The nanobody studied here covers a patch of a DUF1440 domain-containing protein from Corallococcus, where arginine-bearing helices meet a proline-rich loop. All structures and binding effects below are model predictions, not experimental findings.

Target sequence: MASRFVNACIAGTLGGLALRVLISVRNASLGKPPPYAARFIAQRLMGRVLRRELTPEEARRWAWALRFGYSPMLAVAWSLAGPAEERWSLVPRGLLLGLGVLAFEHLAFPVFKATEARSTWTPQEHAWLVAQTALYGVVTEASIRALTPRSSRWVRARESLRRPSWA

Starting nanobody: EVQLLESGGGLVQPGGSLRLSCAASGRSIRLFDGAWFRQAPGKERELVSEIGFNGYINYADSVKGRFTISRDNSKNTLYLQMNSLKPEDTAVYYCNALYDDGFGEEEYWGQGTLVTVSS

Here is the predicted structure of the unmutated complex.
């Protein structure tokens, strides 16, 4: 449980870093920032917890903390509750995670009023969000598989063999 | 492709008023922290006022009570109402928009608008 949790956290962090790189490429390519901002979500959540309005700097710091917490938390949840790794290859499983993140963000950004109206988004902005979430999902899944050592599965299989199966 | 276009500067007598406007294009101004800076001849650019994405407002001590920053999201425009103007307020005023969502800053500036306070 502890090493599985740590590996998932590392994997989610790597996925989040890949996402951040892609956002930087997007911003350079389009010459403008995204049509959304996570700090609106941080403002609403932490404003409620702290029962006060955040300064812009505080909201920025909490947006940073949210991103650092969000990516590994999603990876932990995915590691625990996702479809069986044995039955899914890397790319489809990673894309399923990405689809889940995309769906969640499609709900969260408008709910927290963290986005320009979706009707004003260009097809390019939609495509970049899909690419970002897909990249997160695939990199996170690949990292989970790379960090989940064969010995862990081998140890569980060995423990299975040590239990009396004739019982 | 984000552009900021200032207007409203000019010559005014001491004690007079001006309203500066900064029309944004390319993105909604509500996603940014808005600010006004000014630069007097031979001096460094200084922050005059800011309005955060969340509505948090701050003023330089030298302009408190005289200047009012505001934002109209429906017109995608940032304003600075300058009252009780003094000769020391003479400067080029710059509109600034900052997008910082925790992983790097993207900062945009207008060309500036000249405000001269002189009798």
């Amino acid at each position: 449980m502890a090493s599985r949790f740590v590996n998932a956290c590392i994997a989610g962090t790597l996925g989040g870093l890949a996402l951040r790189v892609l956002i930087s490429v997007r911003n350079a390519s389009l010459g403008k920032p995204p049509p959304y901002a996570a700090r609106f979500i941080a403002q609403r959540l932490m404003g409620r917890v702290l029962r006060r309005e955040l300064t812009p700097e505080e909201a920025r710091r909490w947006a940073w903390a949210l991103r650092f917490g969000y990516s590994p938390m999603l990876a932990v949840a995915w590691s625990l509750a996702g479809p069986a790794e044995e039955r899914w290859s890397l790319v489809p499983r990673g894309l399923l995670l990405g689809l889940g993140v995309l769906a969640f963000e499609h709900l969260a950004f408008p709910v927290f009023k963290a986005t320009e109206a979706r009707s004003t988004w260009t097809p390019q902005e939609h495509a970049w969000l899909v690419a970002q979430t897909a990249l997160y999902g695939v990199v996170t899944e690949a990292s989970i598989r790379a960090l989940t050592p064969r010995s862990s599965r081998w140890v569980r299989a060995r423990e299975s063999l040590r239990r009396p199966s004739w019982a | 492709e984000v552009q900021l276009l200032e207007s409203g500067g000019g010559l005014v007598q001491p004690g007079g008023s001006l309203r500066l406007s900064c029309a944004a294009s390319g993105r909604s101004i509500r996603l940014f922290d808005g600010a006004w800076f000014r630069q007097a001849p031979g001096k460094e650019r200084e922050l005059v006022s800011e309005i955060g994405f969340n509505g948090y407002i701050n003023y330089a001590d030298s302009v408190k009570g005289r200047f009012t920053i505001s934002r109209d999201n429906s017109k995608n425009t940032l304003y600075l109402q300058m009252n009780s103007l003094k000769p020391e307020d003479t400067a080029v005023y710059y509109c600034n928009a900052l997008y910082d969502d925790g992983f790097g800053e993207e900062e945009y500036w207008g060309q500036g608008t000249l405000v001269t306070v002189s009798s």

Residues are numbered sequentially along each chain, not by an antibody scheme. Each mutant is compared with the parent, the best design so far, which begins as the starting nanobody.

What is the predicted binding consequence of S28G with L98I? None. In CDR1, Gly28 loses serine's packing against target Glu116 but keeps the backbone hydrogen bond, which needs no side chain. In CDR3, residue 98 only grazes target Arg39 as either leucine or isoleucine. The parent stays.

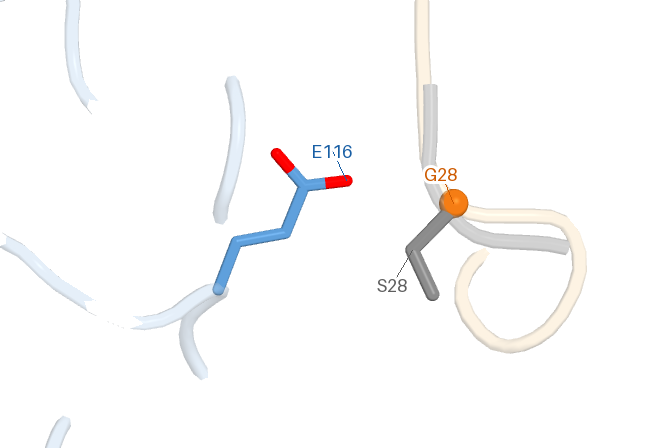
S28G beside target Glu116, with the old side chain gray, the new one orange and the target's residues blue. Only one of the repeated predictions is pictured each time, with dashes for its possible hydrogen bonds; the discussion ignores those that don't recur across predictions.

Is the S28R/E106A mutant predicted to hold the target more tightly? Seemingly yes. Arg28 keeps serine's contacts with target Glu116 and brings a complementary charge. In CDR3, Ala106 gives up glutamate's hydrogen bond to target Asn27 and most of its packing, while binder Asp33 loses its salt bridge to target Arg39. These contacts do not clearly explain the gain. The mutant becomes the parent, carrying both edits forward.

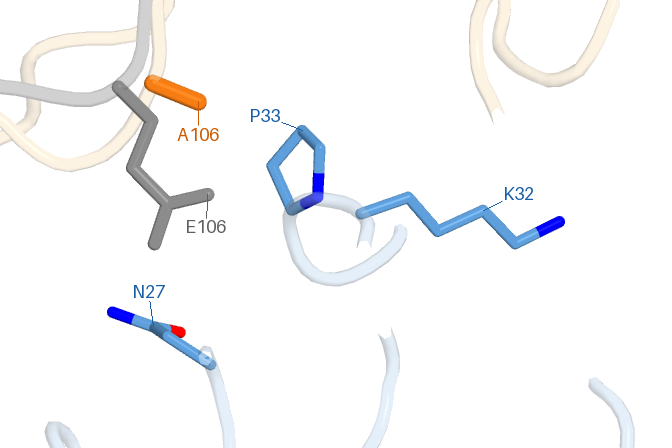
E106A with target Asn27, Lys32 and Pro33.

Would swapping the parent for R30P/G102S improve predicted binding? No, it is a major setback. The binder adopts a different pose, in which CDR3's Ser102 hydrogen-bonds to target Arg20. In CDR1, Pro30 rests on target Lys32, and arginine's hydrogen bonds to the backbone of target Lys113 and Thr115 are gone. Proline cannot donate such bonds, which may have helped fix the original orientation.

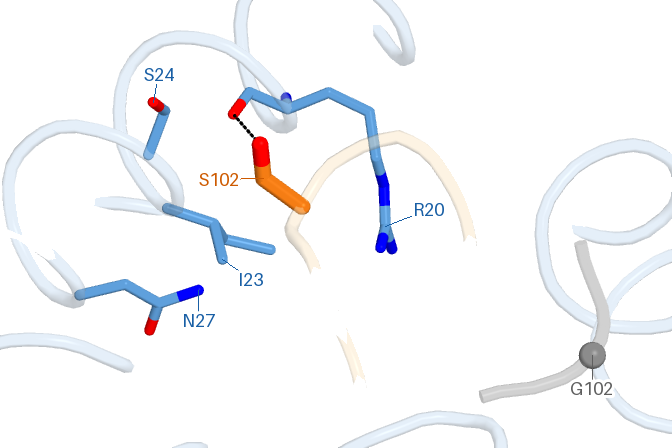
G102S near target Arg20, Ile23 and Ser24, with the old binder laid onto the new pose.

Which word sums up predicted binding after F32Y and F53Y? Collapse. The model cannot place this mutant reliably. In the parent, CDR1's Phe32 lies on target Pro33, and CDR2's Phe53 nestles among target Arg39, Phe40, Gln43 and Ala59. Each edit adds a hydroxyl, which could be costly if buried without a partner.

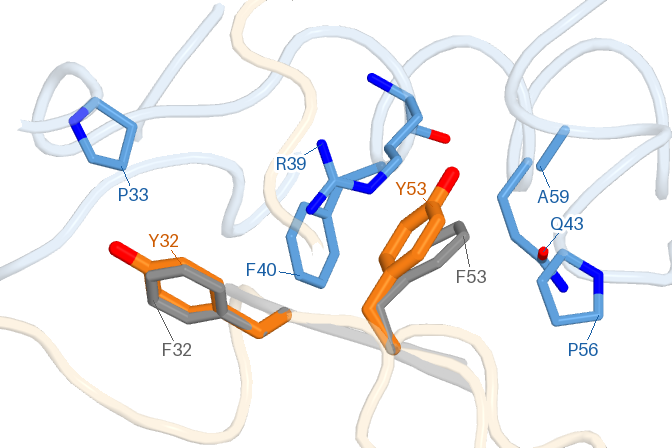
F53Y and F32Y laid onto the parent's pose, near target Pro33, Arg39 and Phe40.

Does F53Y with Y108I give a tighter modelled grip? Seemingly not; it loosens greatly, and no dependable pose emerges. Y108I removes a binder ring that rests on target Pro33. Because F53Y recurs here with a different partner, suspicion falls on its hydroxyl, though neither mutant isolates it.

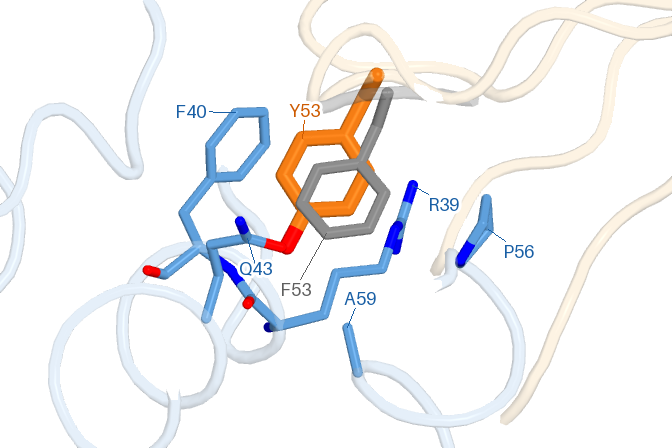
F53Y laid onto the parent's pose, among target Arg39, Phe40 and Gln43.

Would D100Q/D101A be a predicted improvement on the parent? No, a setback. In CDR3, Gln100 still touches target Arg60 but cannot keep aspartate's salt bridge. Ala101 forfeits salt bridges to target Arg39 and Arg67, along with hydrogen bonds to the backbone of Ala38 and Arg39. Removing acids from this arginine-rich surface probably explains the decline.

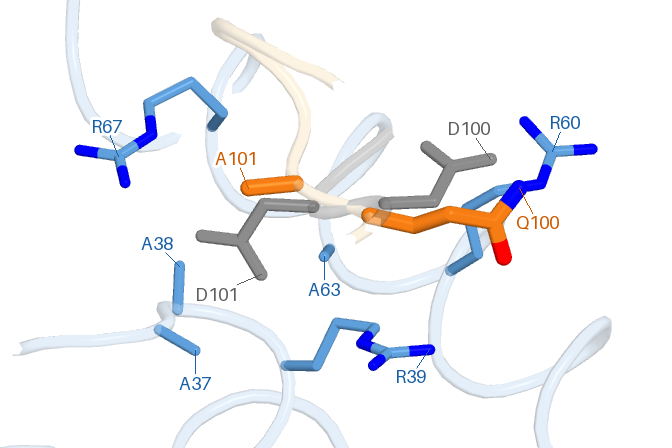
D101A and D100Q with target Ala38, Arg39, Arg60 and Arg67.

How does modelled binding respond to L31N with D101W? It plummets. The binder's position becomes uncertain. CDR1's Leu31 ordinarily packs against target Pro35, Phe40 and Glu116, a largely nonpolar spot that asparagine probably suits poorly. Tryptophan at 101 also puts a bulky, neutral ring where a small acid meets the target's backbone and arginines.

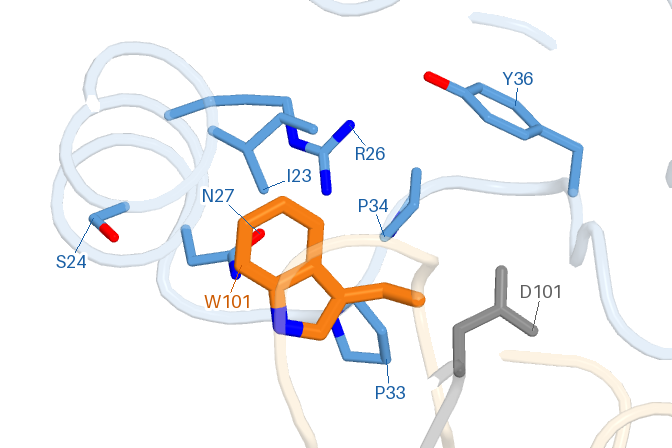
D101W laid onto the parent's pose, with target Ile23, Arg26, Asn27 and Pro34.

Is F32H/F53N expected to hold on more firmly? Seemingly not; its grip is far looser, with no trustworthy binding arrangement. Both edits replace phenylalanine with something smaller and more polar. That plausibly weakens the packing on target Pro33 and around target Phe40, but the two effects cannot be separated.

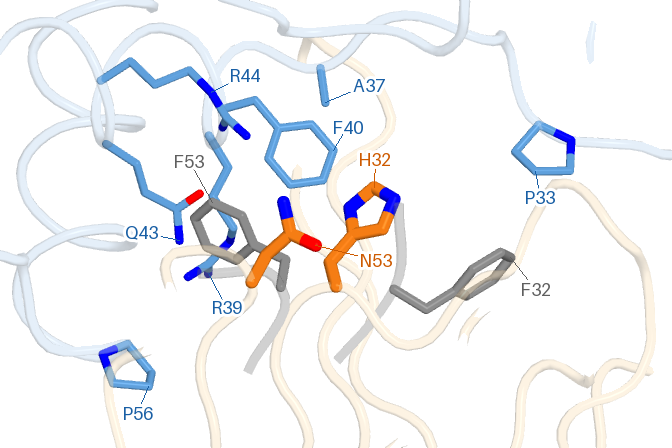
F53N and F32H with target Pro33, Arg39, Phe40 and Gln43.

Would trading the parent for G26R/G102Y improve predicted binding? Yes, an improvement. Where Gly102 only brushes the target, Tyr102 packs against target Arg20, Ile23, Trp64 and Arg67, and its backbone hydrogen-bonds to Arg20. Binder Asp33 also regains its salt bridge to target Arg39. In CDR1, Arg26 loses glycine's backbone bond to target Lys32 and finds no lasting partner. The ring is therefore the likelier contributor, although it is not tested alone. This mutant, with both edits, becomes the parent.

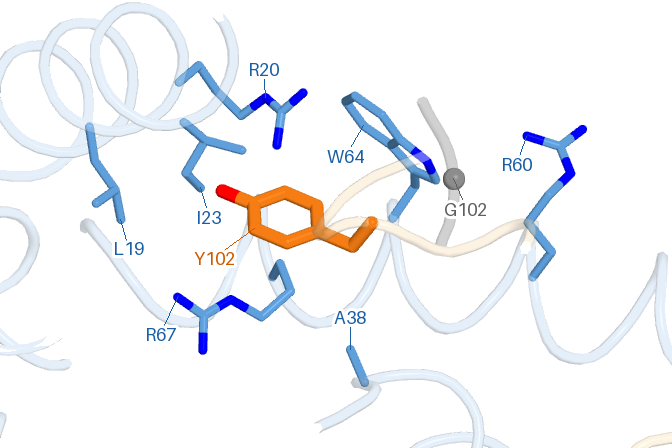
G102Y among target Arg20, Ile23, Trp64 and Arg67.

What verdict describes the predicted effect of R30Y with L31V? Collapse. No convincing complex forms in the model. The parent's Arg30 binds the target backbone at Lys113 and Thr115 and now forms a salt bridge with Glu116, a charge pairing tyrosine cannot supply. Valine at 31 stays nonpolar but may be too short to reach target Tyr36 and Phe40.

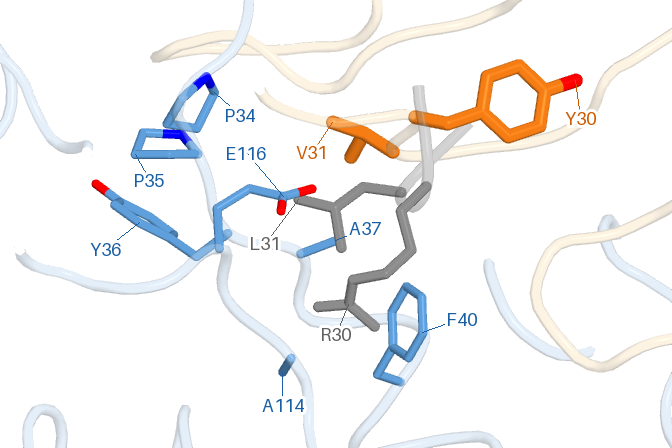
L31V and R30Y laid onto the parent's pose, near target Tyr36, Phe40 and Glu116.

Does the L98F/F103Y mutant cling more tightly in the model? Seemingly not; its grip stays similar. Residue 98 again makes only glancing contact with target Arg39. In CDR3, Tyr103 keeps much of phenylalanine's packing, against target Ile23, Pro34, Tyr36, Ala38 and Phe109, though it loses touch with Ala37 and Arg67. This site apparently has room for a hydroxyl. The parent is retained.

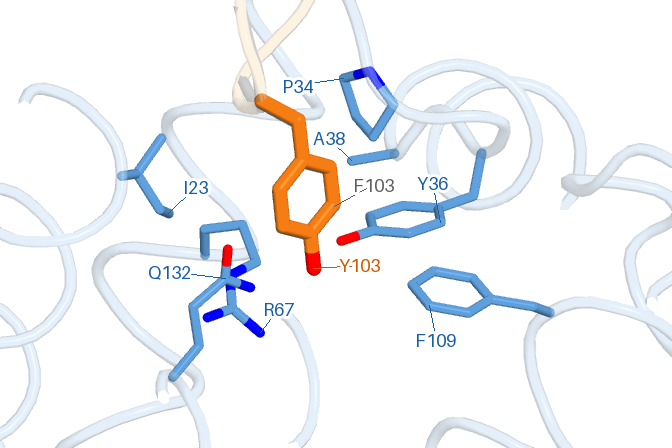
F103Y with target Ile23, Pro34, Tyr36 and Phe109.

Would L31N/D101N be a predicted step up from the parent? No, a severe setback, leaving the pose unresolved. Asn101 keeps aspartate's shape but lacks the charge that pairs with target Arg39. Asn31 again puts a polar amide where leucine meets the rings of target Pro35, Tyr36 and Phe40. Either change could be responsible.

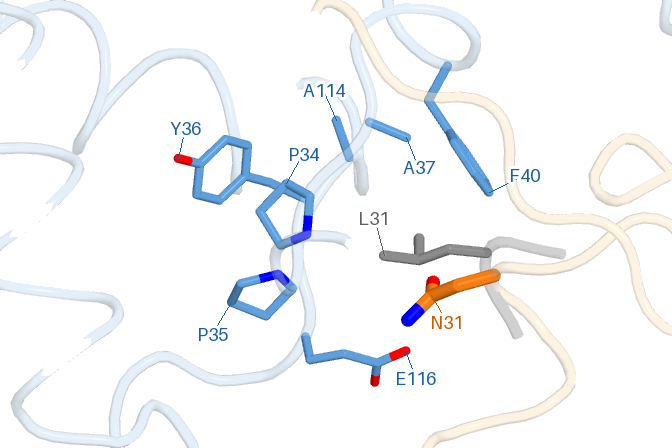
L31N laid onto the parent's pose, beside target Pro35, Tyr36 and Phe40.

What happens to predicted binding with F32L and Y102I? It plunges. The model settles on no reliable placement. Isoleucine at 102 lacks the flat face that tyrosine presents to target Trp64 and the neighbouring arginines. Binder Phe32 now has only faint contact with target Pro33 and Arg39, so the contacts say little about its share of the loss.

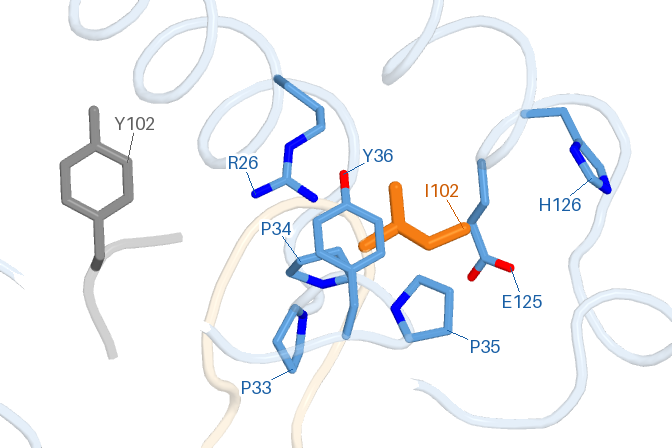
Y102I laid onto the parent's pose, with target Arg26, Pro33, Pro34 and Tyr36.

Is the F53H/D101E mutant predicted to grip harder? Seemingly not; its hold weakens drastically, and where it sits is unclear. Glu101 keeps the charge, but its extra length may spoil the hydrogen bonds to the backbone of target Ala38 and Arg39. His53 keeps a ring, but a more polar one, beside target Phe40, Pro56 and Ala59.

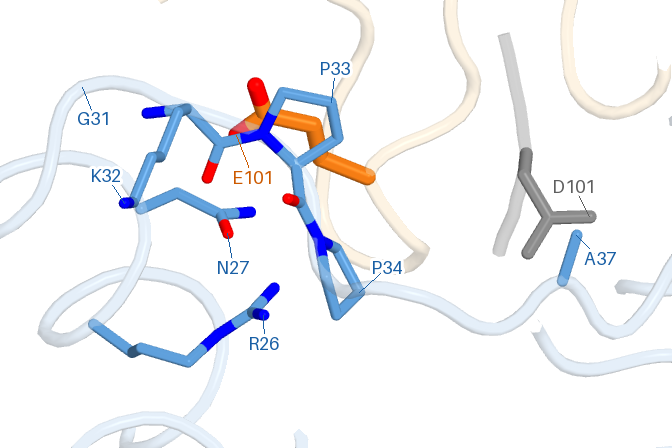
D101E laid onto the parent's pose, with target Arg26, Asn27, Pro33 and Ala37.

Would replacing the parent with F53Y/F103W help predicted binding? No, it is a large setback, with no credible docking. Tryptophan may be too broad for the space between target Ile23, Tyr36 and Phe109, which accepts phenylalanine or tyrosine. However, F53Y also appears in earlier steep declines, so Trp103 cannot be judged separately.

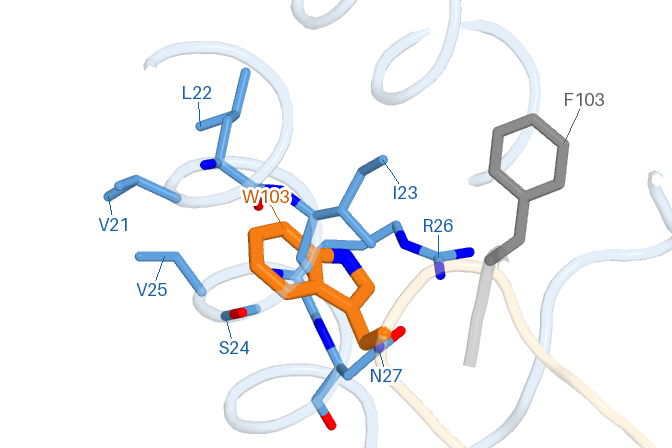
F103W laid onto the parent's pose, near target Ile23, Arg26 and Asn27.

Which word captures predicted binding for R28I/Y102D? Collapse. The mutant's orientation is left undetermined. Ile28 cannot form the salt bridge that the parent's Arg28 now makes with target Glu116. Asp102 might seem suited to target Arg20 and Arg67, but it surrenders the ring that packs on Ile23 and Trp64. Opposite charges nearby do not guarantee a good fit.

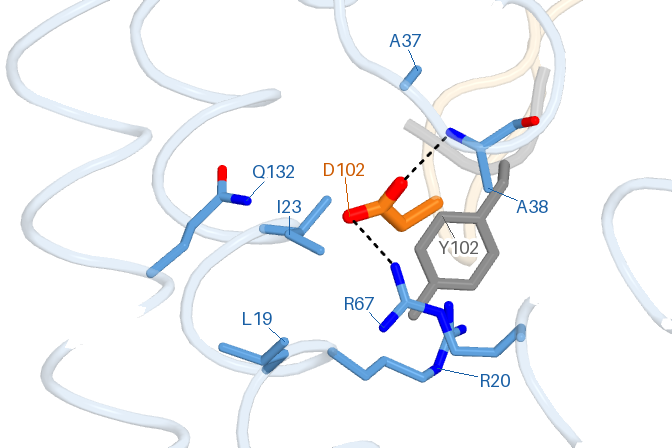
Y102D with target Arg20, Ile23 and Arg67.

Does R30S with F53S strengthen the modelled hold? Seemingly not; it slackens sharply, and the model offers no firm pose. Ser30 lacks arginine's charge and probably its reach toward target Lys113, Thr115 and Glu116. Ser53 would leave most of the space beside target Phe40 empty. Contacts in CDR1 and CDR2 are thus likely to suffer together.

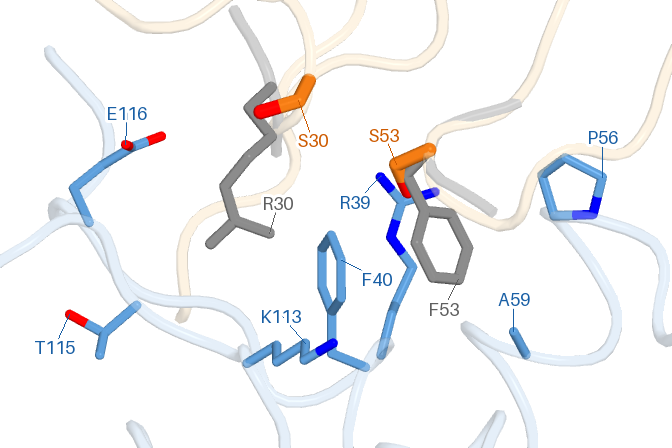
F53S and R30S laid onto the parent's pose, near target Phe40, Lys113, Thr115 and Glu116.

Would exchanging the parent for Y99I/F103I improve predicted binding? No, it is a heavy setback, without a well-defined complex. In the parent's CDR3, Tyr99 packs on target Pro33, Pro34 and Ala37 and hydrogen-bonds to the backbone of Tyr36, while Phe103 lies between that loop and Ile23. Isoleucine preserves hydrophobicity but probably cannot reproduce this flat packing.

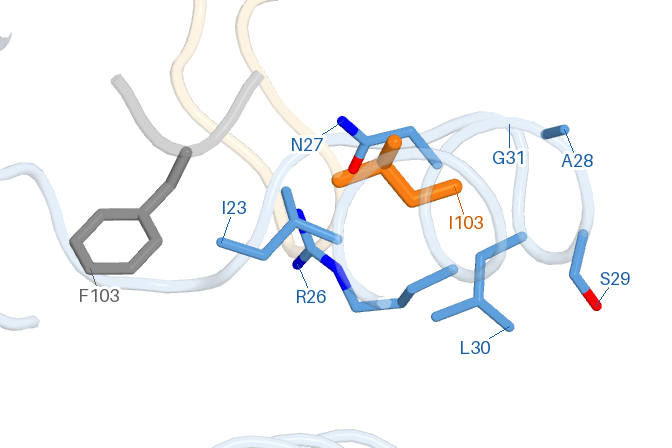
F103I laid onto the parent's pose, with target Ile23, Arg26 and Asn27.

The best design overall carries G26R, S28R, G102Y and E106A. It is predicted to bind far better than the starting nanobody, and its interface is modelled with confidence.

Final nanobody: EVQLLESGGGLVQPGGSLRLSCAASRRRIRLFDGAWFRQAPGKERELVSEIGFNGYINYADSVKGRFTISRDNSKNTLYLQMNSLKPEDTAVYYCNALYDDYFGEAEYWGQGTLVTVSS

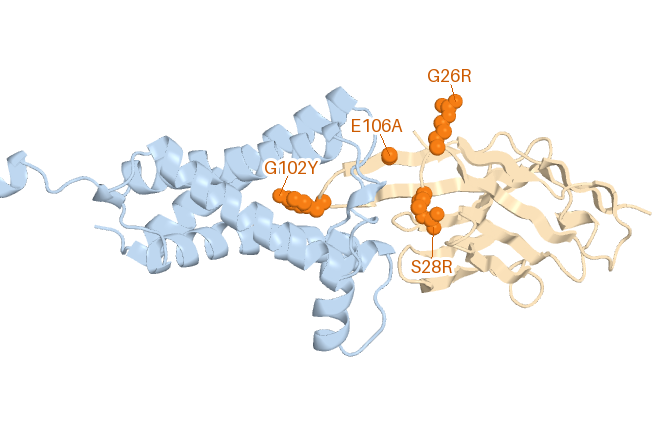
The whole final complex, with the target pale blue, the binder pale orange and side chains that differ from the start shown as orange spheres.

What, then, does this target want from a binder? Since the edits come in pairs, preferences at single positions remain inferences. In CDR1, the predictions favor arginines at 28 and 30 facing target Glu116 and the adjoining backbone, with leucine at 31 against target Pro35, Tyr36 and Phe40. In CDR2, they favor phenylalanine at 53, also beside target Phe40.

In CDR3, they favor aspartates at 100 and 101 for target Arg60 and Arg39, flanked by aromatic rings: Tyr99 on the target's proline-rich loop, Tyr102 against its Ile23 and Trp64, and phenylalanine or tyrosine at 103. Position 98 appears tolerant, and alanine suffices at 106.

The predictions argue against neutralizing those acids, shrinking those rings, or making positions 31 and 53 polar. Even conservative edits deserve caution, since every mutant that alters binder Arg30, Leu31, Phe32, Phe53 or Asp101 is predicted to bind worse than its parent.